How does an antibody grip a surface crowded with charges of both signs? The site here, on a thioredoxin domain-containing protein from Gamasina mites, mixes lysines with acidic residues along a helix and its neighboring loops and strands. A charge that suits one residue may repel the next, and burying any of them costs favorable contact with water.

Target sequence: MPMFRTCFFSAISAFRRSVNAPTPLNSYRNVSVTAWRADMFTIQDENDFKEKVLKSDKPVVVNFKATWCGPCKLLTPRLEKIMDSRNSSMHFAKVDIDDNAELAMEFSIDAVPAILTFKGGKLVDKVIGSKDDDQLIALVDKLK

Starting antibody Fv: VH: EVQLQESGAELMKPGASVKISCKATGYTVTDFFMEWIKQRPGHSLEWIGEIYPEIGLIYYNEKVKGKVTFTADASSNTAYMQLSSLTSEDSAVYYCARGGTGFDYWGQGTTLTVSS VL: DIELTQSPATLSVTPGDSVSLSCRASQSVSDSLHWYQQKSHESPRLLIKYVSQSLSGIPSRFSGSGSGTDFTLSINSVETEDFGVYFCQQSRSTPETFGGGTKLDIK

Predicted structure:
């Protein structure tokens, strides 16, 4: 089924709620020679976002996406490539909106792909939809 | 240089309320989580909760639900913790700390004594 | 709540000895495990964040290791200024929790 340029869904804010969830997925995996990257990661839950994005001492580029989103499949690899050359000064976080619906609602993400940038715990830019490489580079380098 | 300066020691009666201040210098208090930690004599550290003032995000430890209120004032660069309905179990040293990747800066601690 | 169990409760050593302090979590905390030092009559001081990340101003004799549920703080060649209590802390799950502490005493 073809995806539109931007995929829409309802947004409801829930970021203000206390996060007090026992996670059924709390197993720790110490595997694979390529499993760990401190500079590039997938957000597991709202507390993970708080710790790795909001409390980060480096700028963070956050890509909101979904597995059903065709344009996301094209954007994410391009953004990964751009971020890889900047991995010593910035972090890249990926958020699946189906796993993190409350985060999507808190930041008013009503369409994917979306890119949010953070510096010092503050939201700097929010960009919805597909972007070309020059636009992505400009967005990322603004955080320098 | 980042510093957190807490208000001075308090001697309180049971049932009263107290407001502990934590003044930040060297950074803007609204840009970071502020953590609050309790330490009773001879005990470990107990996380009370945190506030991210920029967007009004607050988390309380469930154990202190209804006893504690966090606020922050951007104009004075100060965070506050109010404790209500004091009992002898509230006698402790209370710390504020900056919440980053780890709690990297701590206040000097505020000793609260609740006596009958 | 994630319980952090530190052992031993007290460790008596002579300056120059090397020591290892254990922190065990009741469930995985991933790499969200941090170490603090608290000297008598002082506030805690962050030593190591995220298992093994060093901080500016912390002596290189402090190092951290571990994964999953088992973590270790190592102090190579203990100095007299190192005596005090050491706490581990997890930030993976709310409420954030601390271990009971290991007291490092002079022998």
């Amino acid at each position: 089924m073809p995806m539109f340029r931007t995929c829409f869904f309802s947004a409801i804010s829930a970021f203000r709620r206390s996060v007090n969830a026992p996670t059924p997925l709390n197993s720790y995996r110490n595997v694979s020679v390529t499993a760990w990257r401190a500079d590039m990661f997938t957000i597991q839950d709202e507390n993970d976002f708080k710790e790795k994005v909001l409390k980060s001492d480096k700028p963070v580029v956050v890509n909101f996406k979904a597995t059903w989103c065709g344009p996301c499949k094209l954007l994410t690899p391009r953004l990964e490539k751009i971020m890889d050359s900047r991995n010593s000064s910035m972090h890249f976080a990926k958020v699946d909106i189906d796993d993190n619906a409350e985060l999507a609602m808190e930041f008013s993400i009503d369409a994917v792909p979306a890119i949010l940038t953070f510096k010092g715990g503050k939201l700097v830019d929010k960009v919805i939809g597909s972007k070309d490489d020059d636009q992505l580079i400009a967005l990322v380098d603004k955080l320098k | 240089e980042v510093q957190l300066q807490e208000s001075g020691a308090e001697l309180m009666k049971p049932g009263a309320s107290v407001k502990i201040s934590c003044k930040a210098t060297g950074y803007t208090v609204t840009d970071f989580f502020m953590e609050w930690i309790k330490q009773r004599p001879g005990h470990s550290l107990e996380w009370i909760g945190e506030i991210y003032p920029e967007i009004g995000l607050i988390y309380y430890n469930e154990k202190v639900k209804g006893k504690v209120t966090f606020t922050a004032d951007a104009s004075s660069n100060t965070a506050y913790m109010q404790l209500s309905s004091l009992t002898s179990e509230d006698s402790a040293v209370y710390y504020c700390a900056r919440g980053g990747t780890g709690f990297d800066y701590w206040g000097q601690g505020t000793t609260l004594t609740v006596s009958s | 709540d994630i319980e952090l169990t530190q052992s031993p409760a007290t460790l008596s050593v002579t300056p120059g000895d090397s020591v290892s302090l254990s922190c065990r979590a009741s469930q995985s905390v991933s790499d969200s495990l941090h170490w603090y030092q608290q000297k008598s009559h002082e506030s805690p001081r962050l030593l190591i964040k995220y298992v093994s990340q060093s901080l500016s101003g912390i002596p290189s004799r402090f190092s951290g290791s571990g994964s999953g549920t088992d973590f270790t703080l190592s102090i190579n060649s203990v100095e007299t200024e190192d005596f005090g209590v050491y706490f581990c802390q997890q930030s993976r799950s709310t409420p954030e929790t601390f271990g009971g502490g290991t007291k490092l005493d002079i022998k």

Binder residues carry H: for the heavy chain or L: for the light chain, numbered sequentially along each, and residues without a prefix are the target's. All structures and outcomes are computed, not measured, so real binding may differ. Each mutant is made from the best design so far and compared with it.

## Mutant 1: heavy CDR3

What does H:T101W do to the starting design?

Prediction: It is expected to enhance affinity greatly, and is carried forward. H:Thr101 only grazes Lys55, Ser56 and Asp57. The tryptophan lies against Phe41, Lys52, Lys55, Ser56 and His91, and hydrogen-bonds to the backbone of Glu51 and Lys52. Its broad ring probably fills space that threonine cannot. The pose shifts, bringing L:Tyr50 against Lys52 and L:Ser91 against Glu51, though H:Glu50 also ends up near the like-charged Glu51.

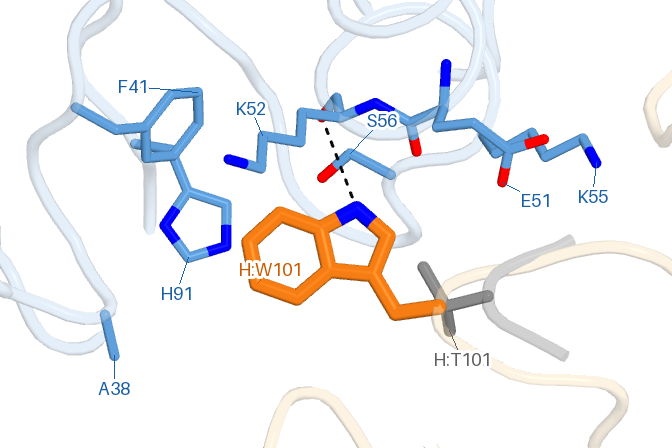
H:T101W beside Phe41, Lys52, Lys55 and His91, with the old side chain gray, the new one orange and target residues blue. Dashes in these pictures mark polar contacts in a single prediction; the discussion ignores those that don't recur across predictions.

## Mutant 2: heavy CDR1 and CDR2

How does H:D31R/H:Y59F fare?

Prediction: It ranks far lower, and neither edit is kept. H:Asp31 forms a salt bridge with Lys122, and H:Tyr59 rests against Lys50. The mutant cannot be placed reliably, so its contacts are unknown. Arginine facing a lysine is a plausible problem, but the lost tyrosine hydroxyl could also matter.

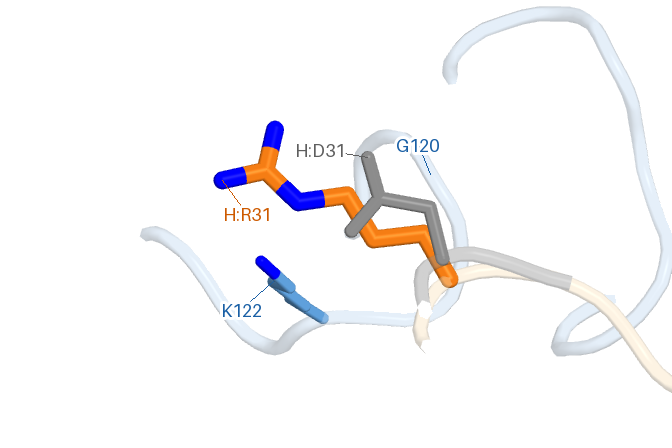
H:D31R near Gly120 and Lys122, overlaid on the earlier design's pose.

## Mutant 3: light CDR1

What comes of L:S32N?

Prediction: The ranking is essentially unchanged, and the serine stays. L:Ser32 just brushes Lys52. The longer asparagine also comes near Gln44, Asp48 and Glu51 but makes no firm interaction, which may be why it adds nothing.

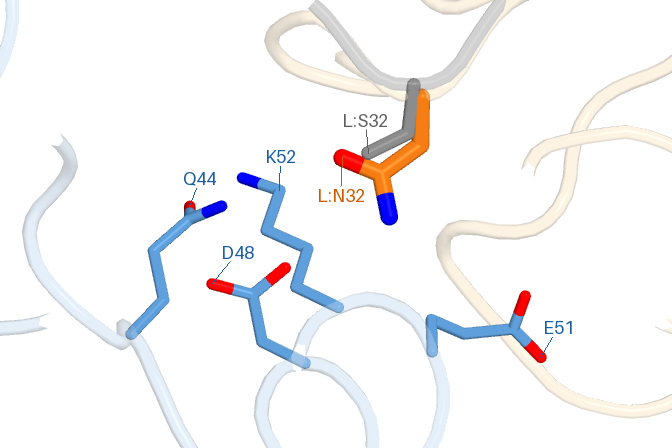
L:S32N with Gln44, Asp48, Glu51 and Lys52.

## Mutant 4: heavy CDR1 and light CDR2

What is the effect of H:E35T/L:Y50I?

Prediction: The pair is computed to be strongly unfavorable and is dropped. H:Glu35 forms a salt bridge with Lys55, whereas threonine has no lasting contact with the target. L:Tyr50 lies against Lys52, whereas isoleucine only skims Glu51 and Lys52. The pose shifts, and new hydrogen bonds from L:Ser32 and L:Ser91 to Glu51 apparently fail to compensate. Either lost interaction could explain the fall.

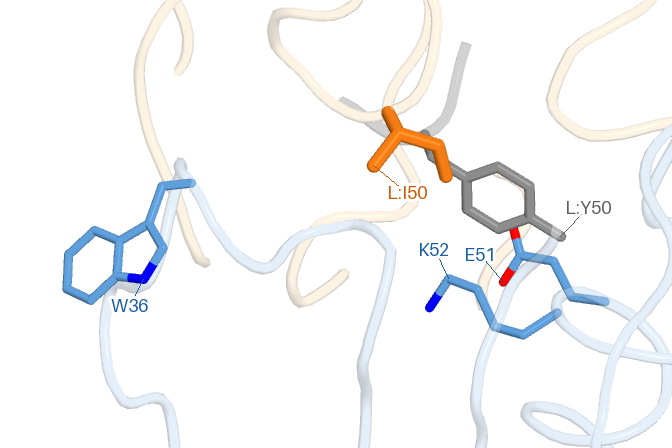
L:Y50I with Trp36, Glu51 and Lys52.

## Mutant 5: light CDR3

Where does L:S91D/L:E96R leave the design?

Prediction: It comes out far behind and is set aside. L:Ser91 sits against Glu51 and hydrogen-bonds through its backbone to Asn47. L:Glu96 pairs with Lys55 while lying close to Glu51. No dependable pose emerges for the mutant, but the earlier geometry suggests that both edits introduce repulsion: aspartate beside Glu51, and arginine beside Lys55.

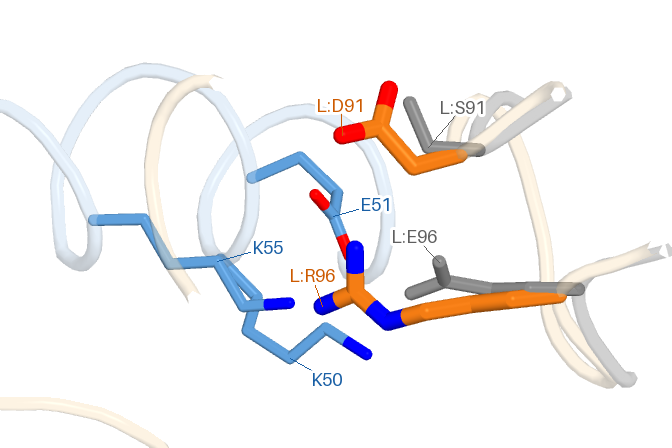
L:S91D/L:E96R near Lys50, Glu51 and Lys55, overlaid on the earlier design's pose.

## Mutant 6: heavy CDR2 and CDR3

What happens with H:Y52R/H:G100F?

Prediction: This mutant is expected to be a much weaker binder and is discarded. H:Tyr52 lies over Gly121 and hydrogen-bonds to the backbone of Gly120 and Gly121, while H:Gly100 lightly touches Glu51 and Lys55. The new arrangement is uncertain. Arginine may be unwelcome near Lys122, or phenylalanine may crowd a spot that glycine fits.

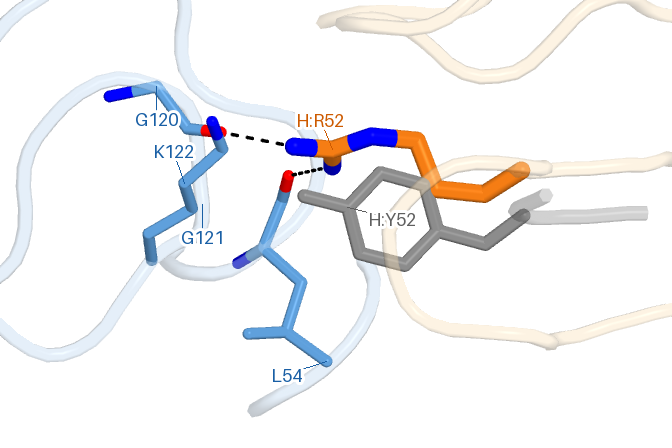
H:Y52R with Leu54, Gly120, Gly121 and Lys122.

## Mutant 7: heavy CDR2

Does H:I55L make a difference?

Prediction: It comes out about level, so the best design so far stands. Neither isoleucine nor its isomer leucine makes steady contact with the target. H:Tyr52 loses its hydrogen bond to Gly121 and H:Trp101 its packing against Lys55, without evident cost.

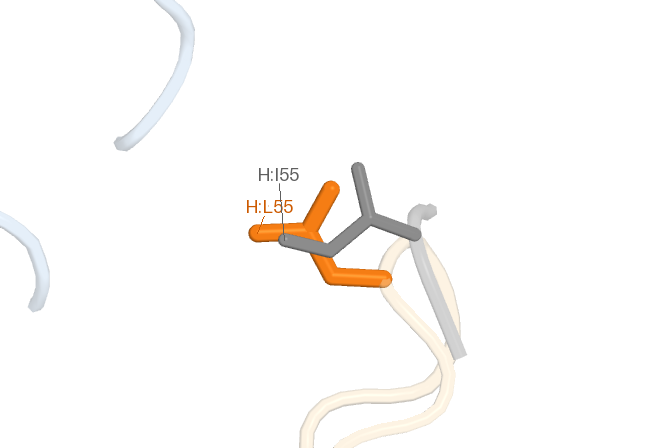
H:I55L, with no target residue close enough to be drawn.

## Mutant 8: light CDR2 and CDR3

How does L:Y50K/L:S91M compare?

Prediction: It is expected to reduce affinity sharply and is not retained. L:Tyr50 and L:Ser91 lie against Lys52 and Glu51 respectively, and the mutant's contacts cannot be established. Trading an aromatic ring for a positive charge next to Lys52 seems a likely liability, though the methionine may contribute.

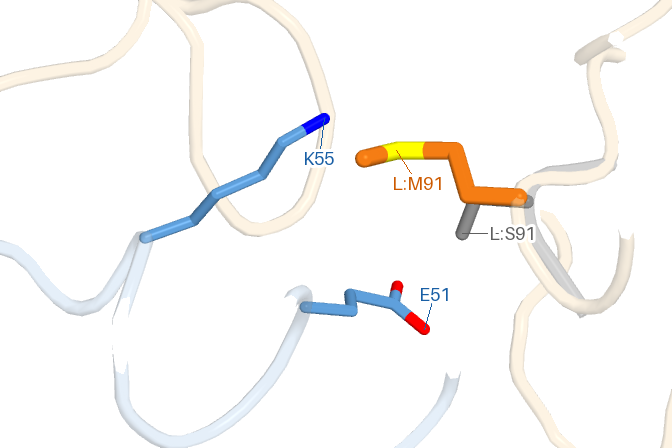
L:S91M with Glu51 and Lys55.

## Mutant 9: heavy and light CDR3

What follows from H:G99D/L:R92Q?

Prediction: The mutant ranks much lower, and both edits are left behind. H:Gly99 is in slight contact with Lys55. L:Arg92 leans on Gln44, forms a salt bridge with Asp45 and hydrogen-bonds through its backbone to Asn47. The new pose is unresolved. Neutral glutamine cannot keep that salt bridge, and aspartate may strain or crowd the heavy loop despite the nearby lysine.

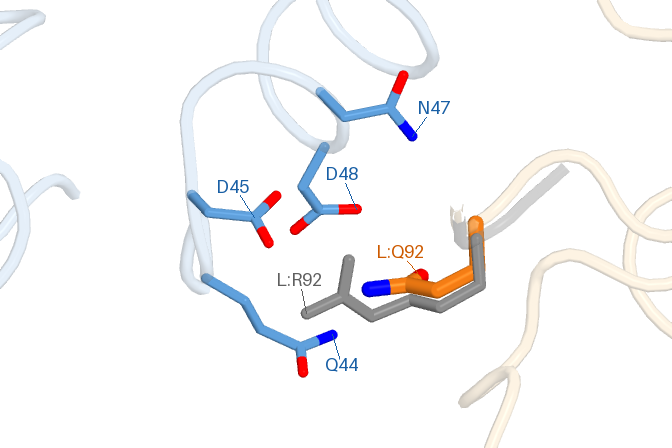
L:R92Q near Gln44, Asp45, Asn47 and Asp48, overlaid on the earlier design's pose.

## Mutant 10: heavy and light CDR3

What does H:W101S/L:R92N bring?

Prediction: It is computed to be highly unfavorable and goes no further. Serine replaces the tryptophan's extensive contacts with a backbone-to-backbone hydrogen bond to Lys55. Asparagine keeps the backbone bond to Asn47 but gives up Gln44 and Asp45. The pose shifts, and H:Phe33 meets Leu54 while L:Tyr50 leaves Lys52. Both smaller side chains give up contacts, so the loss cannot be assigned to just one.

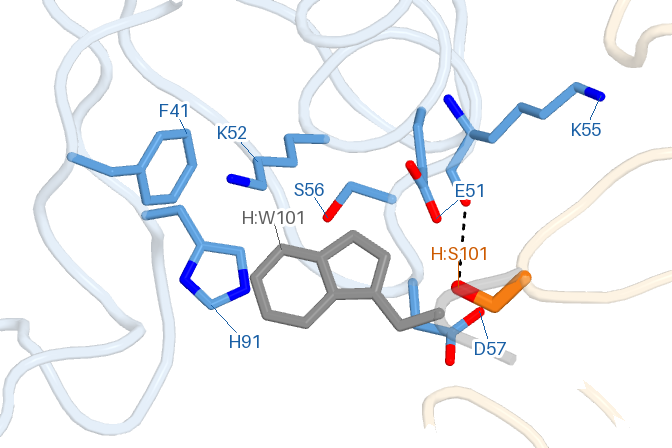
H:W101S with Phe41, Lys52, Lys55 and His91.

## Mutant 11: heavy and light CDR1

How does the design respond to H:F33L/L:S30D?

Prediction: It falls far behind, and the edits are dropped. H:Phe33 lies against Lys50 and Lys55, and L:Ser30 grazes Gln44. No trustworthy pose is found for the mutant. Leucine may cover the lysines' hydrocarbon stems less well than a flat ring does, or aspartate may be repelled by the acidic residues near Gln44.

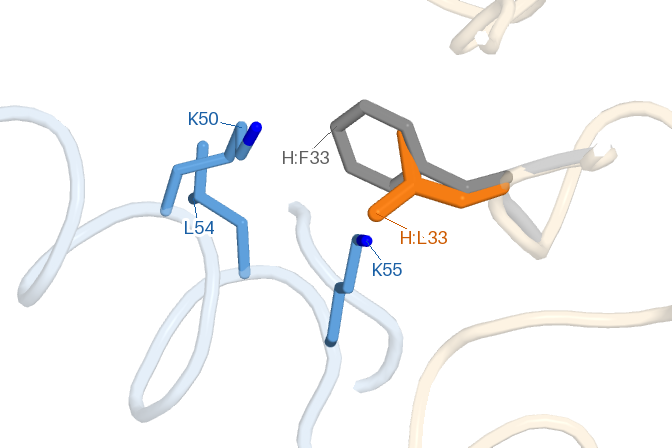
H:F33L near Lys50, Leu54 and Lys55, overlaid on the earlier design's pose.

## Mutant 12: heavy CDR2 and light CDR3

What is the result of H:I55L/L:T94Q?

Prediction: The mutant is expected to be a stronger binder, and both edits are carried forward. H:Leu55 still has no steady target contact. L:Thr94 hydrogen-bonds to Asn47, whereas glutamine only brushes Asn47 and Lys50. Since H:I55L alone is neutral, the gain presumably comes from the glutamine or the combination, but the contacts do not explain it.

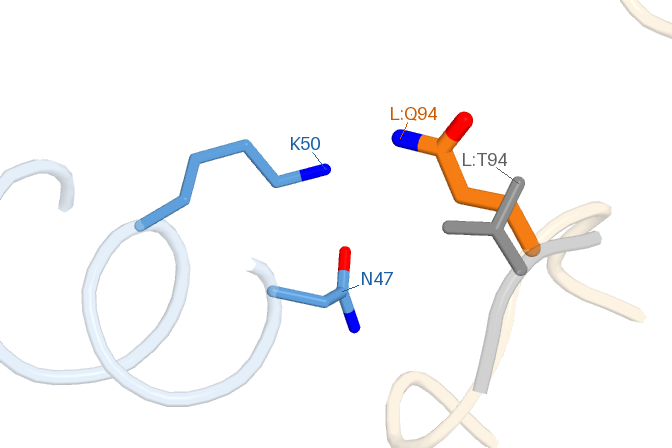
L:T94Q with Asn47 and Lys50.

## Mutant 13: heavy CDR1 and light CDR3

What changes with H:F33Y/L:S91F?

Prediction: It ranks about the same and is not adopted. H:Tyr33 covers Lys50 and Lys55 as phenylalanine does. L:Phe91 keeps the serine's contact with Glu51 and its backbone bond to Asn47, while H:Tyr59 loses contact with Lys50. L:91 can evidently hold a large side chain in this pairing, so bulk alone is a poor explanation for the earlier methionine mutant.

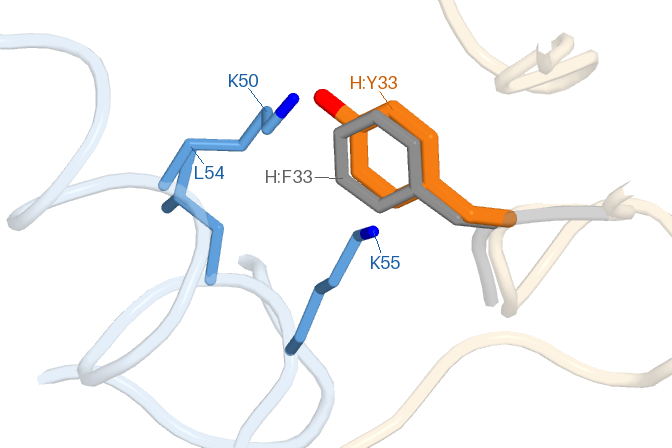
H:F33Y with Lys50, Leu54 and Lys55.

## Mutant 14: heavy CDR2 and light CDR3

Where does H:L57R/L:E96N stand?

Prediction: It comes out ahead and becomes the best design so far. H:Leu57 hardly reaches Leu54, whereas arginine lays its long stem against it and forms a salt bridge with Glu106. L:Asn96 gives up the glutamate's salt bridge to Lys55 but removes a negative charge beside Glu51, which it touches only lightly. L:Gln94 also gains a hydrogen bond to Asn47. The new charge pair, the relieved repulsion or both could account for the gain.

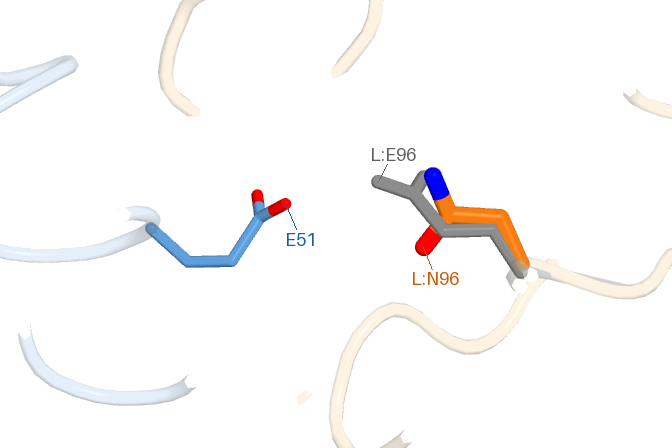
L:E96N beside Glu51, with the old binder overlaid on the new pose.

## Mutant 15: heavy CDR3

What does H:W101S do by itself?

Prediction: It is expected to reduce affinity greatly, so the tryptophan stays. Serine makes a backbone hydrogen bond with Lys55 but loses the ring's packing, including that against Phe41 and His91, and the bonds to Glu51 and Lys52. Salt bridges appear from H:Glu54 to Lys122 and from L:Lys49 to Asp57, yet apparently cannot replace these contacts. This single edit isolates the tryptophan's importance.

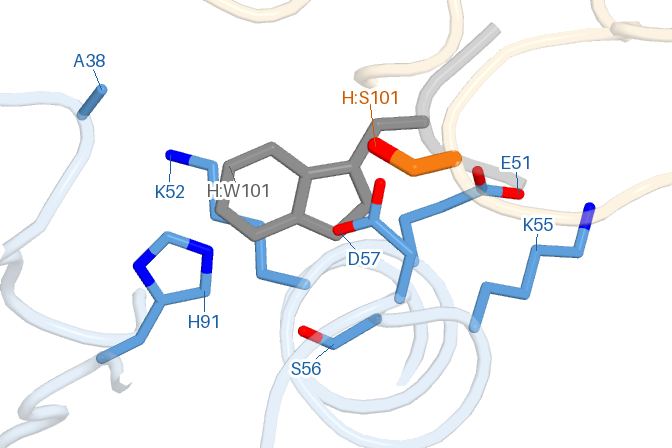
H:W101S with Glu51, Lys52, Lys55, Ser56 and His91.

## What this target wants

The best design overall is mutant 14, carrying H:I55L/H:L57R/H:T101W/L:T94Q/L:E96N. It ranks far above the start, with a confidently predicted interface.

Final design: VH: EVQLQESGAELMKPGASVKISCKATGYTVTDFFMEWIKQRPGHSLEWIGEIYPELGRIYYNEKVKGKVTFTADASSNTAYMQLSSLTSEDSAVYYCARGGWGFDYWGQGTTLTVSS VL: DIELTQSPATLSVTPGDSVSLSCRASQSVSDSLHWYQQKSHESPRLLIKYVSQSLSGIPSRFSGSGSGTDFTLSINSVETEDFGVYFCQQSRSQPNTFGGGTKLDIK

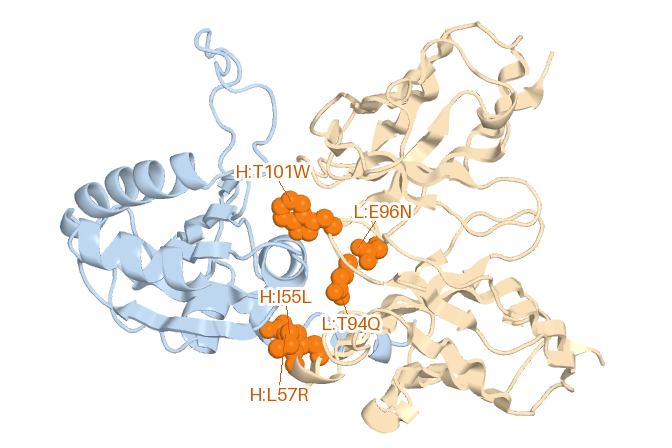
The final complex, with the target pale blue, the binder pale orange and side chains that differ from the start as orange spheres.

Above all, the predictions favor tryptophan at H:101, whose ring can pack among Phe41, Lys52, Lys55 and His91. Threonine and serine both rank far below it.

The other preferences are less certain, resting on paired edits and modelled contacts. The predictions favor aromatic rings at H:33 against Lys50 and Lys55, at L:50 against Lys52 and Trp36, and at H:52 beside the Gly120 backbone. They also favor locally matched charges: H:Asp31 for Lys122, H:Glu35 and H:Glu50 for the helix lysines, L:Arg92 for Asp45 and H:Arg57 for Glu106. Neutral amides appear to suit L:94 near Asn47 and L:96 near Glu51. Conservative edits at H:55 and L:32 make little difference.

The computed results argue against shrinking H:101 and, more tentatively, against replacing the other aromatic rings with nonaromatic side chains or enlarging H:Gly99 and H:Gly100. They likewise caution against adding a positive charge beside the target's lysines or a negative one beside Glu51.